Biochemist: This site on a gammaproteobacterial EAL domain-containing protein puts greasy helix side chains beside a strand's polar backbone, with charged residues nearby. How does a 75-residue minibinder satisfy all of that at once?

The target is: MGSPDGYTKIILEVTEHSRILDYPEFRNAVQVIRKMGARLAIDDAGSGYASLQHVIELDADIIKLDLNLIRNIHCDYKKQALAAALVSYAHRVKAQVVAEGVESQEEFSVLKDLKIDKVQGYLIGKPEPWPSVS

The starting binder is: MKKLTKEEALEKLRKIAEEADRPGDSEIDALTILRKLAPLMKQIVASGLDIEEVFKEVYKRTKPRNPAIYFRFAN

Structure prediction before any mutation:
């Protein structure tokens, strides 16, 4: 177990396909796991109604953007606007926003400008230092 | 609480991961999985095992397709 002030590397993820029939009880169960240092992530945020319901109902530590929102985001101002809204929401509730599966420098550049907290991808995610952002 | 060996912990966690990842069964409730996971995690810690190592080994071996809840290891 890590220090009391730190997180473990264990992340539990729910997706658009994760059925949660009782959000209050799910939140209670997550608190038990969170006390052991694990974090909760919502994957596929923006992929459909269920992912938005998860975002609103859960106190996730991490919100991962849907790949379809990320793909070609540099060419699509509506995707940029939606991503910006999700980032604004996440930061207000003190969640980190992650974009995985980034395949191009153009996608990367837009996501960086939108203040995504972590950007990973097969072409980008090799061990390059992530620059500090202020 | 019954103490687990590392091998017992790996097997129990692997079974929960498999239950969570039933192909073609989108009706598995994520809470059902979480309710099994939380006591196992407590038991792993109480057994003096390295919980991150246990999760890391299961995550490396598991190829989930459509899980009700994913296990991931950051890094």
């Amino acid at each position: 177990m890590g220090s009391p002030d730190g997180y473990t590397k264990i992340i539990l993820e729910v997706t658009e396909h994760s059925r949660i029939l009782d959000y209050p009880e799910f939140r209670n169960a997550v608190q038990v796991i969170r006390k052991m240092g694990a974090r909760l992530a919502i994957d596929d945020a923006g992929s459909g109604y269920a992912s938005l319901q998860h975002v609103i109902e859960l106190d996730a530590d991490i919100i991962k953007l849907d790949l379809n929102l990320i793909r070609n985001i540099h060419c699509d101002y509506k995707k940029q606007a939606l991503a910006a809204a999700l980032v604004s929401y996440a930061h207000r509730v003190k969640a980190q926003v992650v974009a995985e599966g980034v395949e191009s420098q153009e996608e990367f550049s837009v996501l960086k400008d939108l203040k995504i907290d972590k950007v990973q991808g097969y072409l980008i995610g090799k061990p390059e230092p992530w620059p500090s952002v202020s | 609480m019954k103490k687990l060996t590392k091998e017992e912990a790996l097997e129990k966690l692997r079974k929960i991961a498999e239950e969570a990842d039933r192909p073609g069964d989108s009706e598995i409730d994520a809470l059902t999985i979480l309710r099994k996971l939380a006591p196992l995690m407590k038991q792993i810690v109480a057994s003096g095992l390295d919980i991150e190592e246990v999760f890391k080994e299961v995550y490396k071996r598991t190829k989930p397709r459509n899980p009700a809840i994913y296990f991931r290891f950051a890094n």

Structural biologist: Every structure and binding effect here comes from computation, not measurement. The binder's second helix lies against the target helix bearing Phe26 and Ile33, its third helix meets target Ile10, and its strand pairs with the target's from Lys9 to Glu13. Each step starts from the running best, and its mutations are kept only if predicted affinity rises.

Biochemist: With the starting binder as the running best, what does M41I+E52P+F55W do?

Structural biologist: Predicted affinity falls sharply. Binder Ile41 keeps target Met36 but loses Ile33. Binder Pro52 gives up glutamate's hydrogen bond to the target's Lys9 backbone, and Trp55 loses phenylalanine's contact with target Ile10. Proline may also strain the third helix.

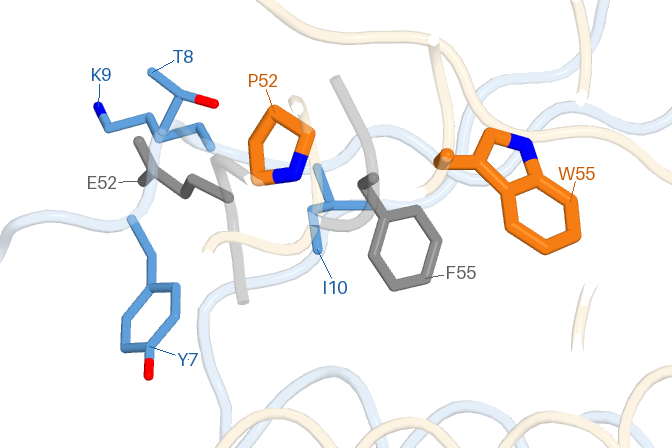
E52P+F55W near target Lys9 and Ile10, with old side chains gray, new ones orange and target residues blue. Here and below, any dashes link polar atoms that lie close in one sampled model; only those that persist from model to model count as bonds in the text.

Biochemist: What about E27D+L31M+E52R+A68Y?

Structural biologist: Predicted affinity falls, and the binder shifts. Its Arg52 still touches target Ile10 but lacks the bond to the Lys9 backbone, while its Tyr68 loses the loop's backbone hydrogen bond to target Ser18. Binder Met31 adds contact with target Ala29, apparently too little to compensate.

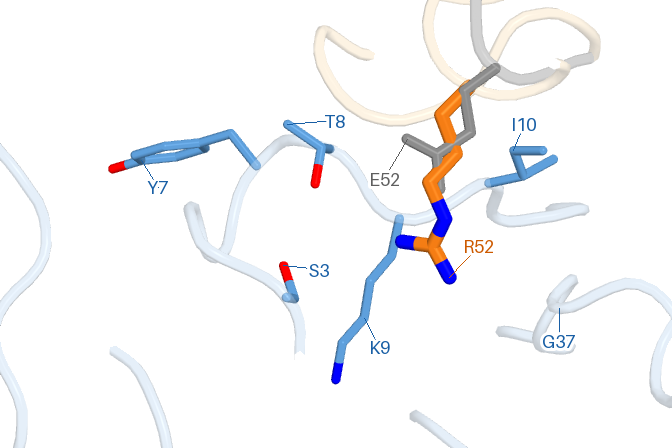
E52R near target Thr8, Lys9 and Ile10.

Biochemist: And L34M+P67V+A68I+I69L?

Structural biologist: This step lowers predicted affinity. Binder Met34 additionally reaches target Leu12, and the binder's Val67 backbone bonds to target Thr15 and Ser18. However, binder Leu69 loses Leu12, and binder Ala38 parts from target Ile33. The new contacts may come at the cost of the existing nonpolar fit.

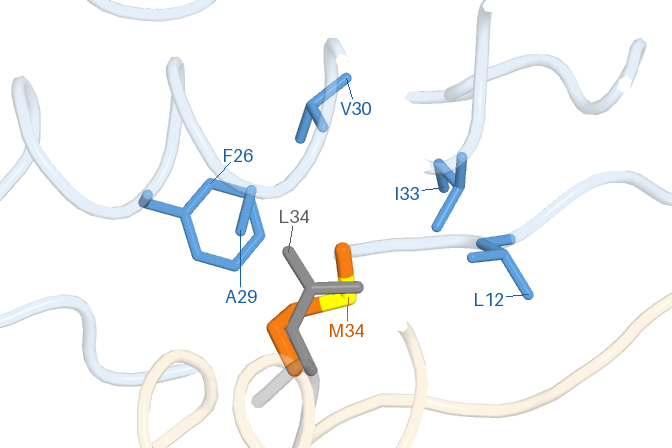
L34M among target Leu12, Phe26, Ala29, Val30 and Ile33.

Biochemist: How does I51V+P67E+I69H+A74D fare?

Structural biologist: Predicted affinity falls steeply, and the binder cannot be placed reliably. Its Ile51 normally meets target Ile10, its Ile69 target Leu12 and Val14, and its Ala74 target Lys9 and Ile11. Shrinking these nonpolar side chains or making them polar plausibly spoils the fit.

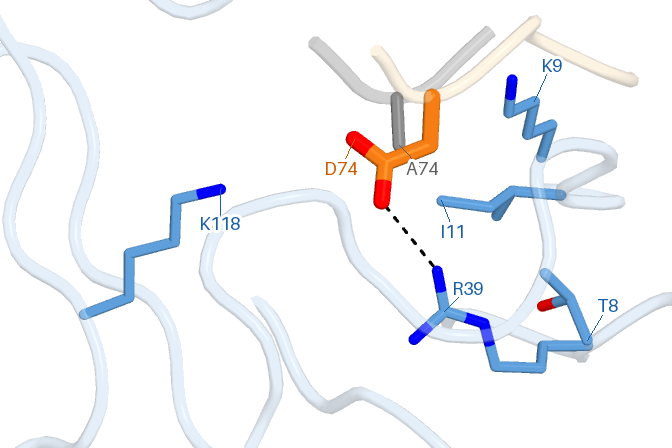
A74D near target Lys9, Ile11 and Lys118.

Biochemist: What happens with D29I+A30E+L34M+N66S?

Structural biologist: There is a large fall in predicted affinity, with no dependable structure to explain it. In the running best, binder Asp29 rests on target Leu21, and binder Ala30 shares a backbone hydrogen bond with target Arg19. Disturbing this entrance to the second helix is one possible cause.

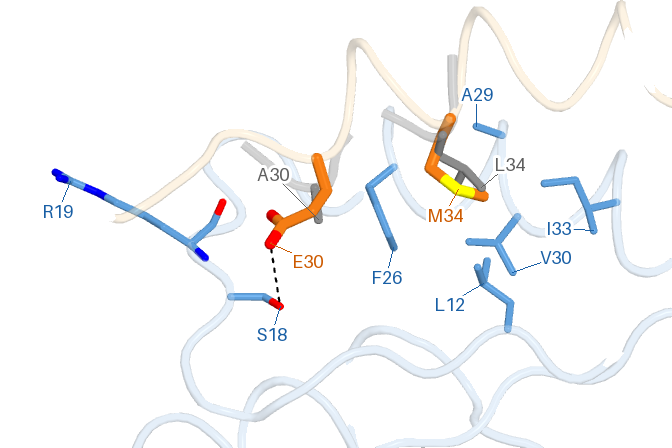
L34M+A30E with target Arg19, Phe26 and Ile33.

Biochemist: And E27D+F55G+I69K+R72L?

Structural biologist: Predicted affinity falls a long way, leaving the binding arrangement uncertain. Binder Gly55 has no side chain to offer target Ile10, Lys69 puts charge where isoleucine meets target Leu12 and Val14, and Leu72 cannot keep arginine's salt bridge to target Glu13. Any of these could contribute.

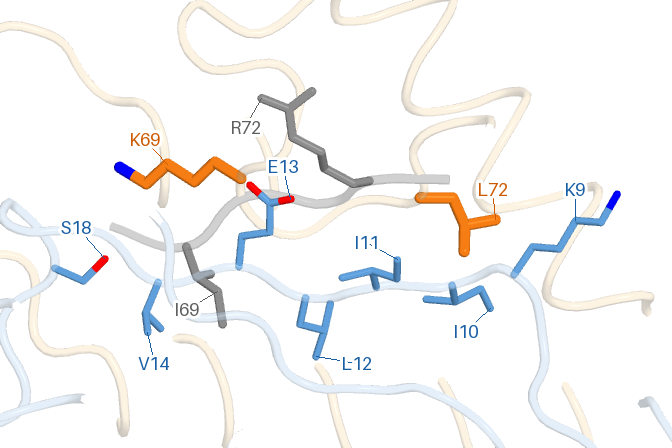
R72L+I69K laid onto the earlier design's pose, beside target Leu12, Glu13 and Val14.

Biochemist: What comes of L34F+F55A+N66E?

Structural biologist: A steep fall in predicted affinity, and no trustworthy placement. Binder Leu34 normally nestles among target Phe26, Ala29, Val30 and Ile33, where a rigid ring may not fit. Binder Ala55 also lacks the ring that covers target Ile10.

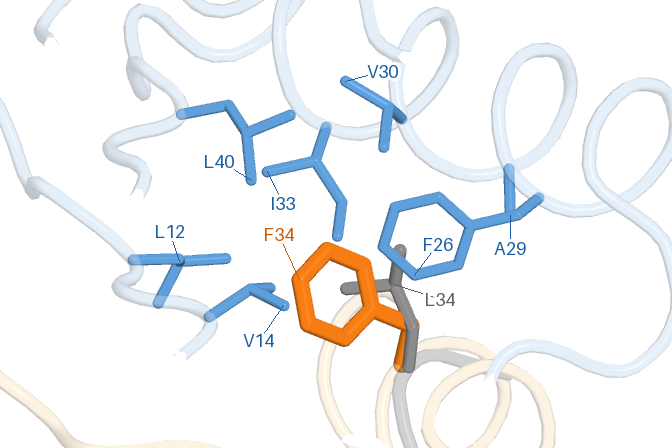
L34F among target Phe26, Ala29, Val30 and Ile33.

Biochemist: Take D29I+L31F+L37I+E52G.

Structural biologist: Predicted affinity falls heavily as the binder repositions. Its Ile29 loses target Leu21, its Ile37 trades target Leu12 for Ile33, and its Gly52 loses glutamate's contacts along the target strand. Binder Phe31 keeps leucine's partners, but neighboring Ala30 loses its bond to target Arg19, suggesting a poorly seated helix.

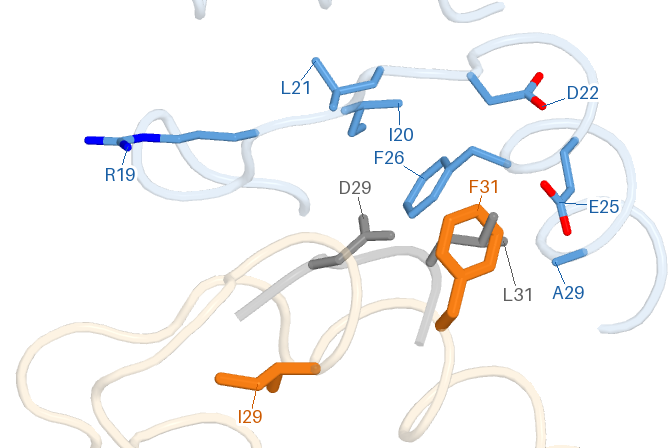
L31F+D29I near target Leu21, Glu25 and Phe26.

Biochemist: What about R35K+K42E+Y70K+F73L?

Structural biologist: Predicted affinity holds about level, so the starting design stays. Binder Lys35 loses arginine's salt bridge to target Glu25, while Glu42 still touches target Val32 and Met36. On the binder's strand, Lys70 loses target Thr15 but keeps its backbone bond to Glu13, and Leu73 adds target Ile10. These positions seem tolerant, though effects could cancel.

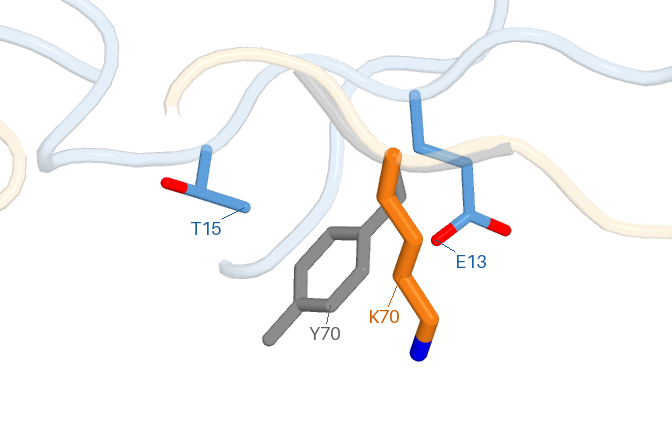
Y70K beside target Glu13 and Thr15.

Biochemist: And E52K+Y70K+R72Y+F73L?

Structural biologist: Predicted affinity rises, making this the running best. Binder Arg72 pairs with target Glu13 but sits near the target's positive Lys64. Its replacement, Tyr72, hydrogen-bonds to both and lies against target Ile11, plausibly relieving repulsion. Binder Lys52 bonds to the backbone of target Thr8 instead of Lys9, and binder Asn75 gains bonds to target Thr8 and Lys118. Since Y70K and F73L also appear in the neutral previous step, the other mutations are the likelier contributors.

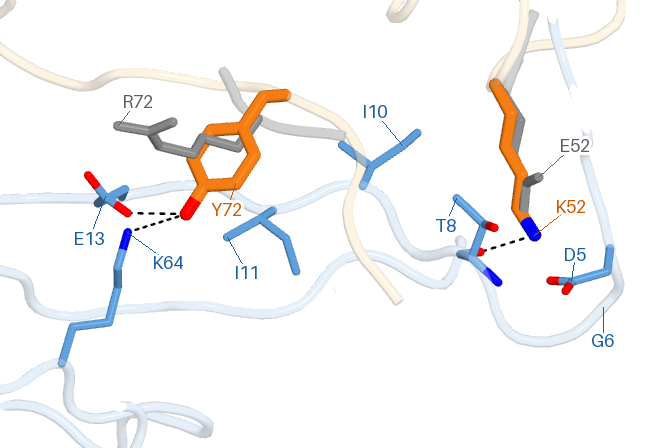
R72Y+E52K with target Thr8, Ile11, Glu13 and Lys64.

Biochemist: From there, what does L31D+I51T+K56V+N66Y do?

Structural biologist: It greatly lowers predicted affinity. Binder Asp31 bonds to the backbone of target Leu21 and Asp22 but abandons leucine's contacts with Glu25 and Phe26. Binder Thr51 offers target Ile10 a smaller, more polar surface. The new hydrogen bonds probably cannot repay the lost hydrophobic burial.

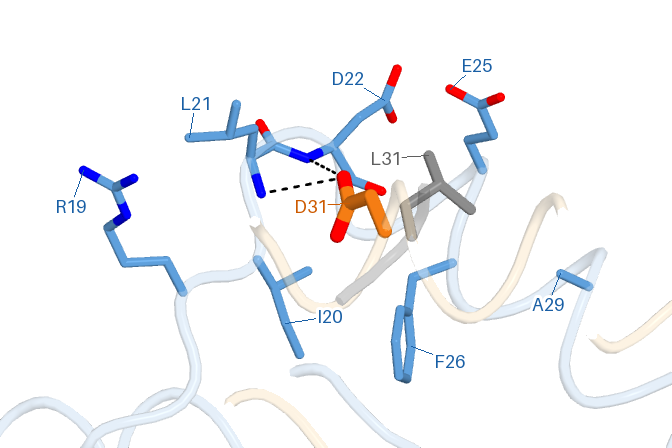
L31D near target Leu21, Asp22 and Phe26.

Biochemist: How about K52E+K70Y+Y72R?

Structural biologist: Predicted affinity falls. Binder Arg72 regains its salt bridge to target Glu13 along with its proximity to Lys64, and binder Asn75 loses its new bonds. This variant differs from the start only by F73L, so that mutation alone does not account for the earlier gain.

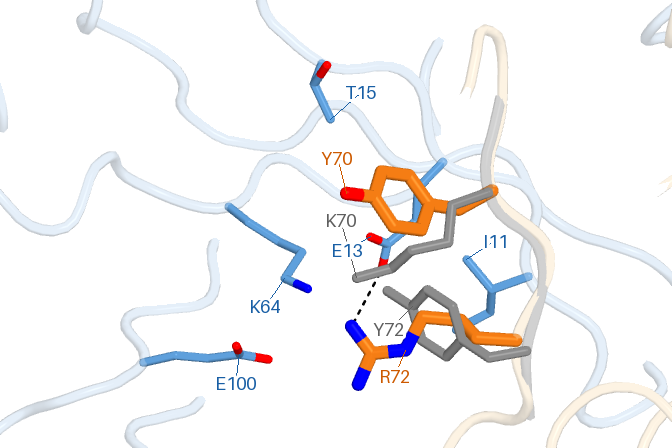
Y72R+K70Y beside target Glu13, Thr15 and Lys64.

Biochemist: What follows from K56H+P67Y+K70R?

Structural biologist: A fall in predicted affinity, even though binder Arg70 forms salt bridges with target Glu13 and Asp43. The binder's His56 and Tyr67 only graze the target, while its Leu37 loses target Leu12 and its Asn75 the bond to target Thr8. The contacts do not clearly explain the balance.

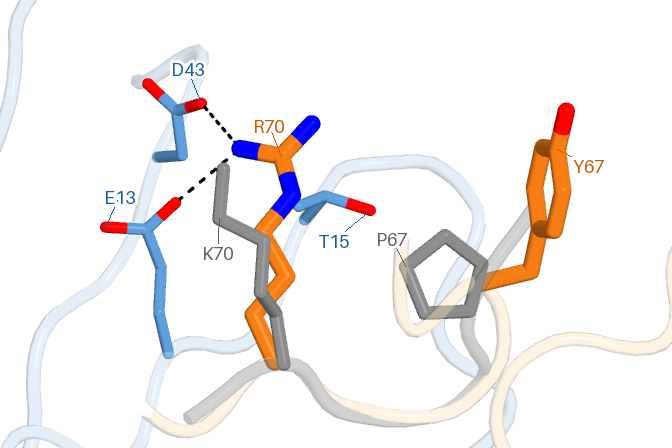
K70R+P67Y with target Glu13, Thr15 and Asp43.

Biochemist: And R35N+K42Q+A46Y?

Structural biologist: Predicted affinity is essentially unchanged, and the mutations are not kept. Along the binder's second helix, Asn35 gives up the salt bridge to target Glu25, Gln42 touches target Val32 and Met36, and Tyr46 finds no lasting partner. That bridge again looks dispensable.

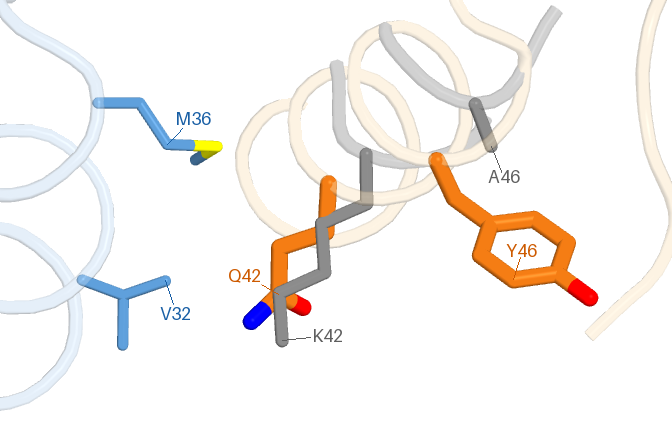
K42Q+A46Y with target Val32 and Met36.

Biochemist: How does K52F+P67N+I69L fare?

Structural biologist: Predicted affinity falls. Binder Phe52 lies across target Thr8, Lys9 and Ile10, but its ring cannot make lysine's hydrogen bond to the Thr8 backbone. Binder Leu69 keeps target Leu12 and loses Val14. Farther off, binder Leu37 and Ala38 part from target Leu12 and Ile33, so the second helix may also sit less snugly.

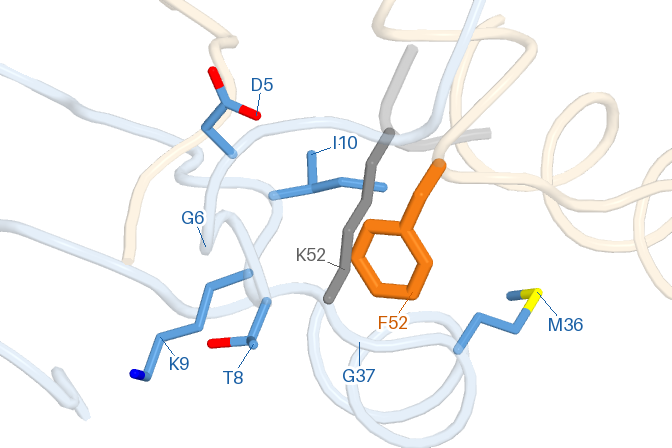
K52F near target Thr8, Lys9 and Ile10.

Biochemist: What does S26E+I51L+K56R do?

Structural biologist: Predicted affinity rises, and this becomes the running best. Binder Arg56 forms a salt bridge with target Asp5, where lysine has no stable contact, perhaps because arginine reaches farther. Binder Leu51 keeps target Ile10, Glu26 brushes target Arg19, and binder Asp29 gains a bond to the target's Leu21 backbone, although binder Ile69 loses target Val14. The bridge is an attractive explanation, but its effect cannot be separated from the other changes.

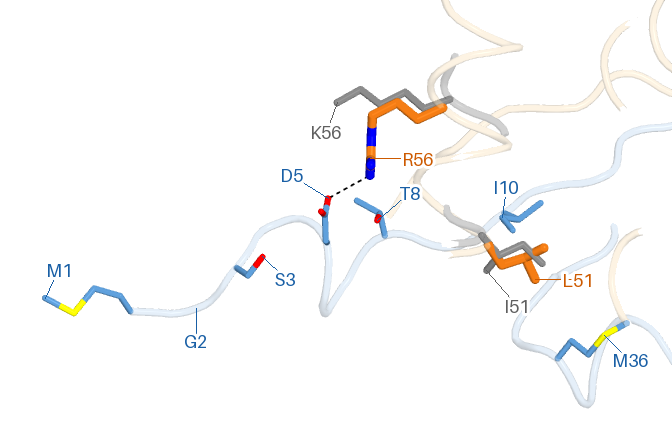
I51L+K56R near target Asp5, Thr8 and Ile10.

Biochemist: And L31M+R35A+L37F+L73E?

Structural biologist: Predicted affinity falls sharply. Binder Phe37 loses leucine's contact with target Leu12, and binder Ala35 cannot bridge to target Glu25. Binder Glu73 brings a charge near the target's nonpolar Ile10, and the bridge from binder Arg56 to target Asp5 disappears. Binder Met31 again adds target Ala29. Since earlier steps tolerate losing the Glu25 bridge, the other changes are the likelier causes.

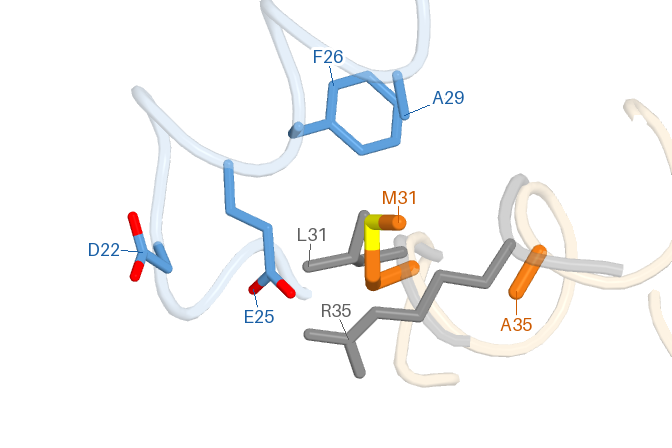
L31M+R35A with target Glu25, Phe26 and Ala29.

Biochemist: Which design comes out best overall?

Structural biologist: The one carrying S26E+I51L+E52K+K56R+Y70K+R72Y+F73L. Its predicted affinity is far above the starting binder's, and its interface is modelled with confidence.

Its sequence is: MKKLTKEEALEKLRKIAEEADRPGDEEIDALTILRKLAPLMKQIVASGLDLKEVFREVYKRTKPRNPAIKFYLAN

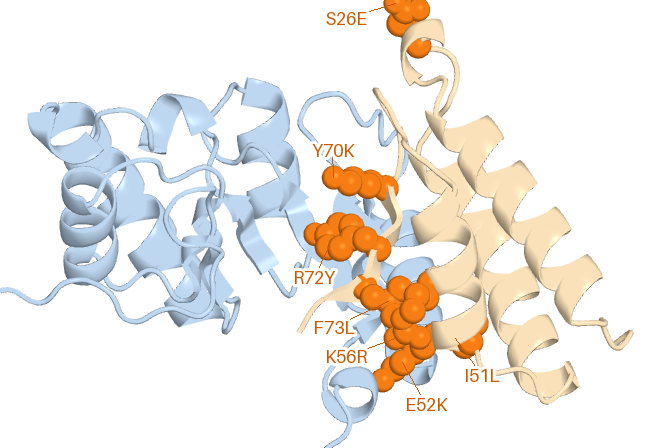
The whole final complex, with the target pale blue, the binder pale orange and the side chains that differ from the start as orange spheres.

Biochemist: So what does this target want from a binder?

Structural biologist: The predictions favor a closely fitted nonpolar core beside a paired strand, though the mutations come in groups, so each position's role is an inference. On the binder's second helix, Leu31, Leu34, Ala38 and Met41 cover the target helix from Phe26 to Met36. Binder Leu37, Ile69 and Phe71 meet target Leu12, while binder Leu51 and Phe55 cover target Ile10. The backbones of binder residues 70, 72 and 74 pair with target Glu13, Ile11 and Lys9.

Around that core, the predictions favor polar groups matched to their neighbors: a neutral tyrosine at binder position 72 near target Glu13 and Lys64, lysine at 52 to donate hydrogen bonds to the target backbone, and arginine at 56 for target Asp5. They also favor keeping binder Asp29 and Ala30 against the target loop at Leu21 and Arg19. Binder positions 35 and 42 seem to accept other polar side chains.

They disfavor variants that put charge at binder positions 31 or 69, aromatic bulk at 34 or 37, a much smaller or larger side chain at 55, or proline or glycine at 52. An extra hydrogen bond or salt bridge is not expected to make up for a disturbed nonpolar core.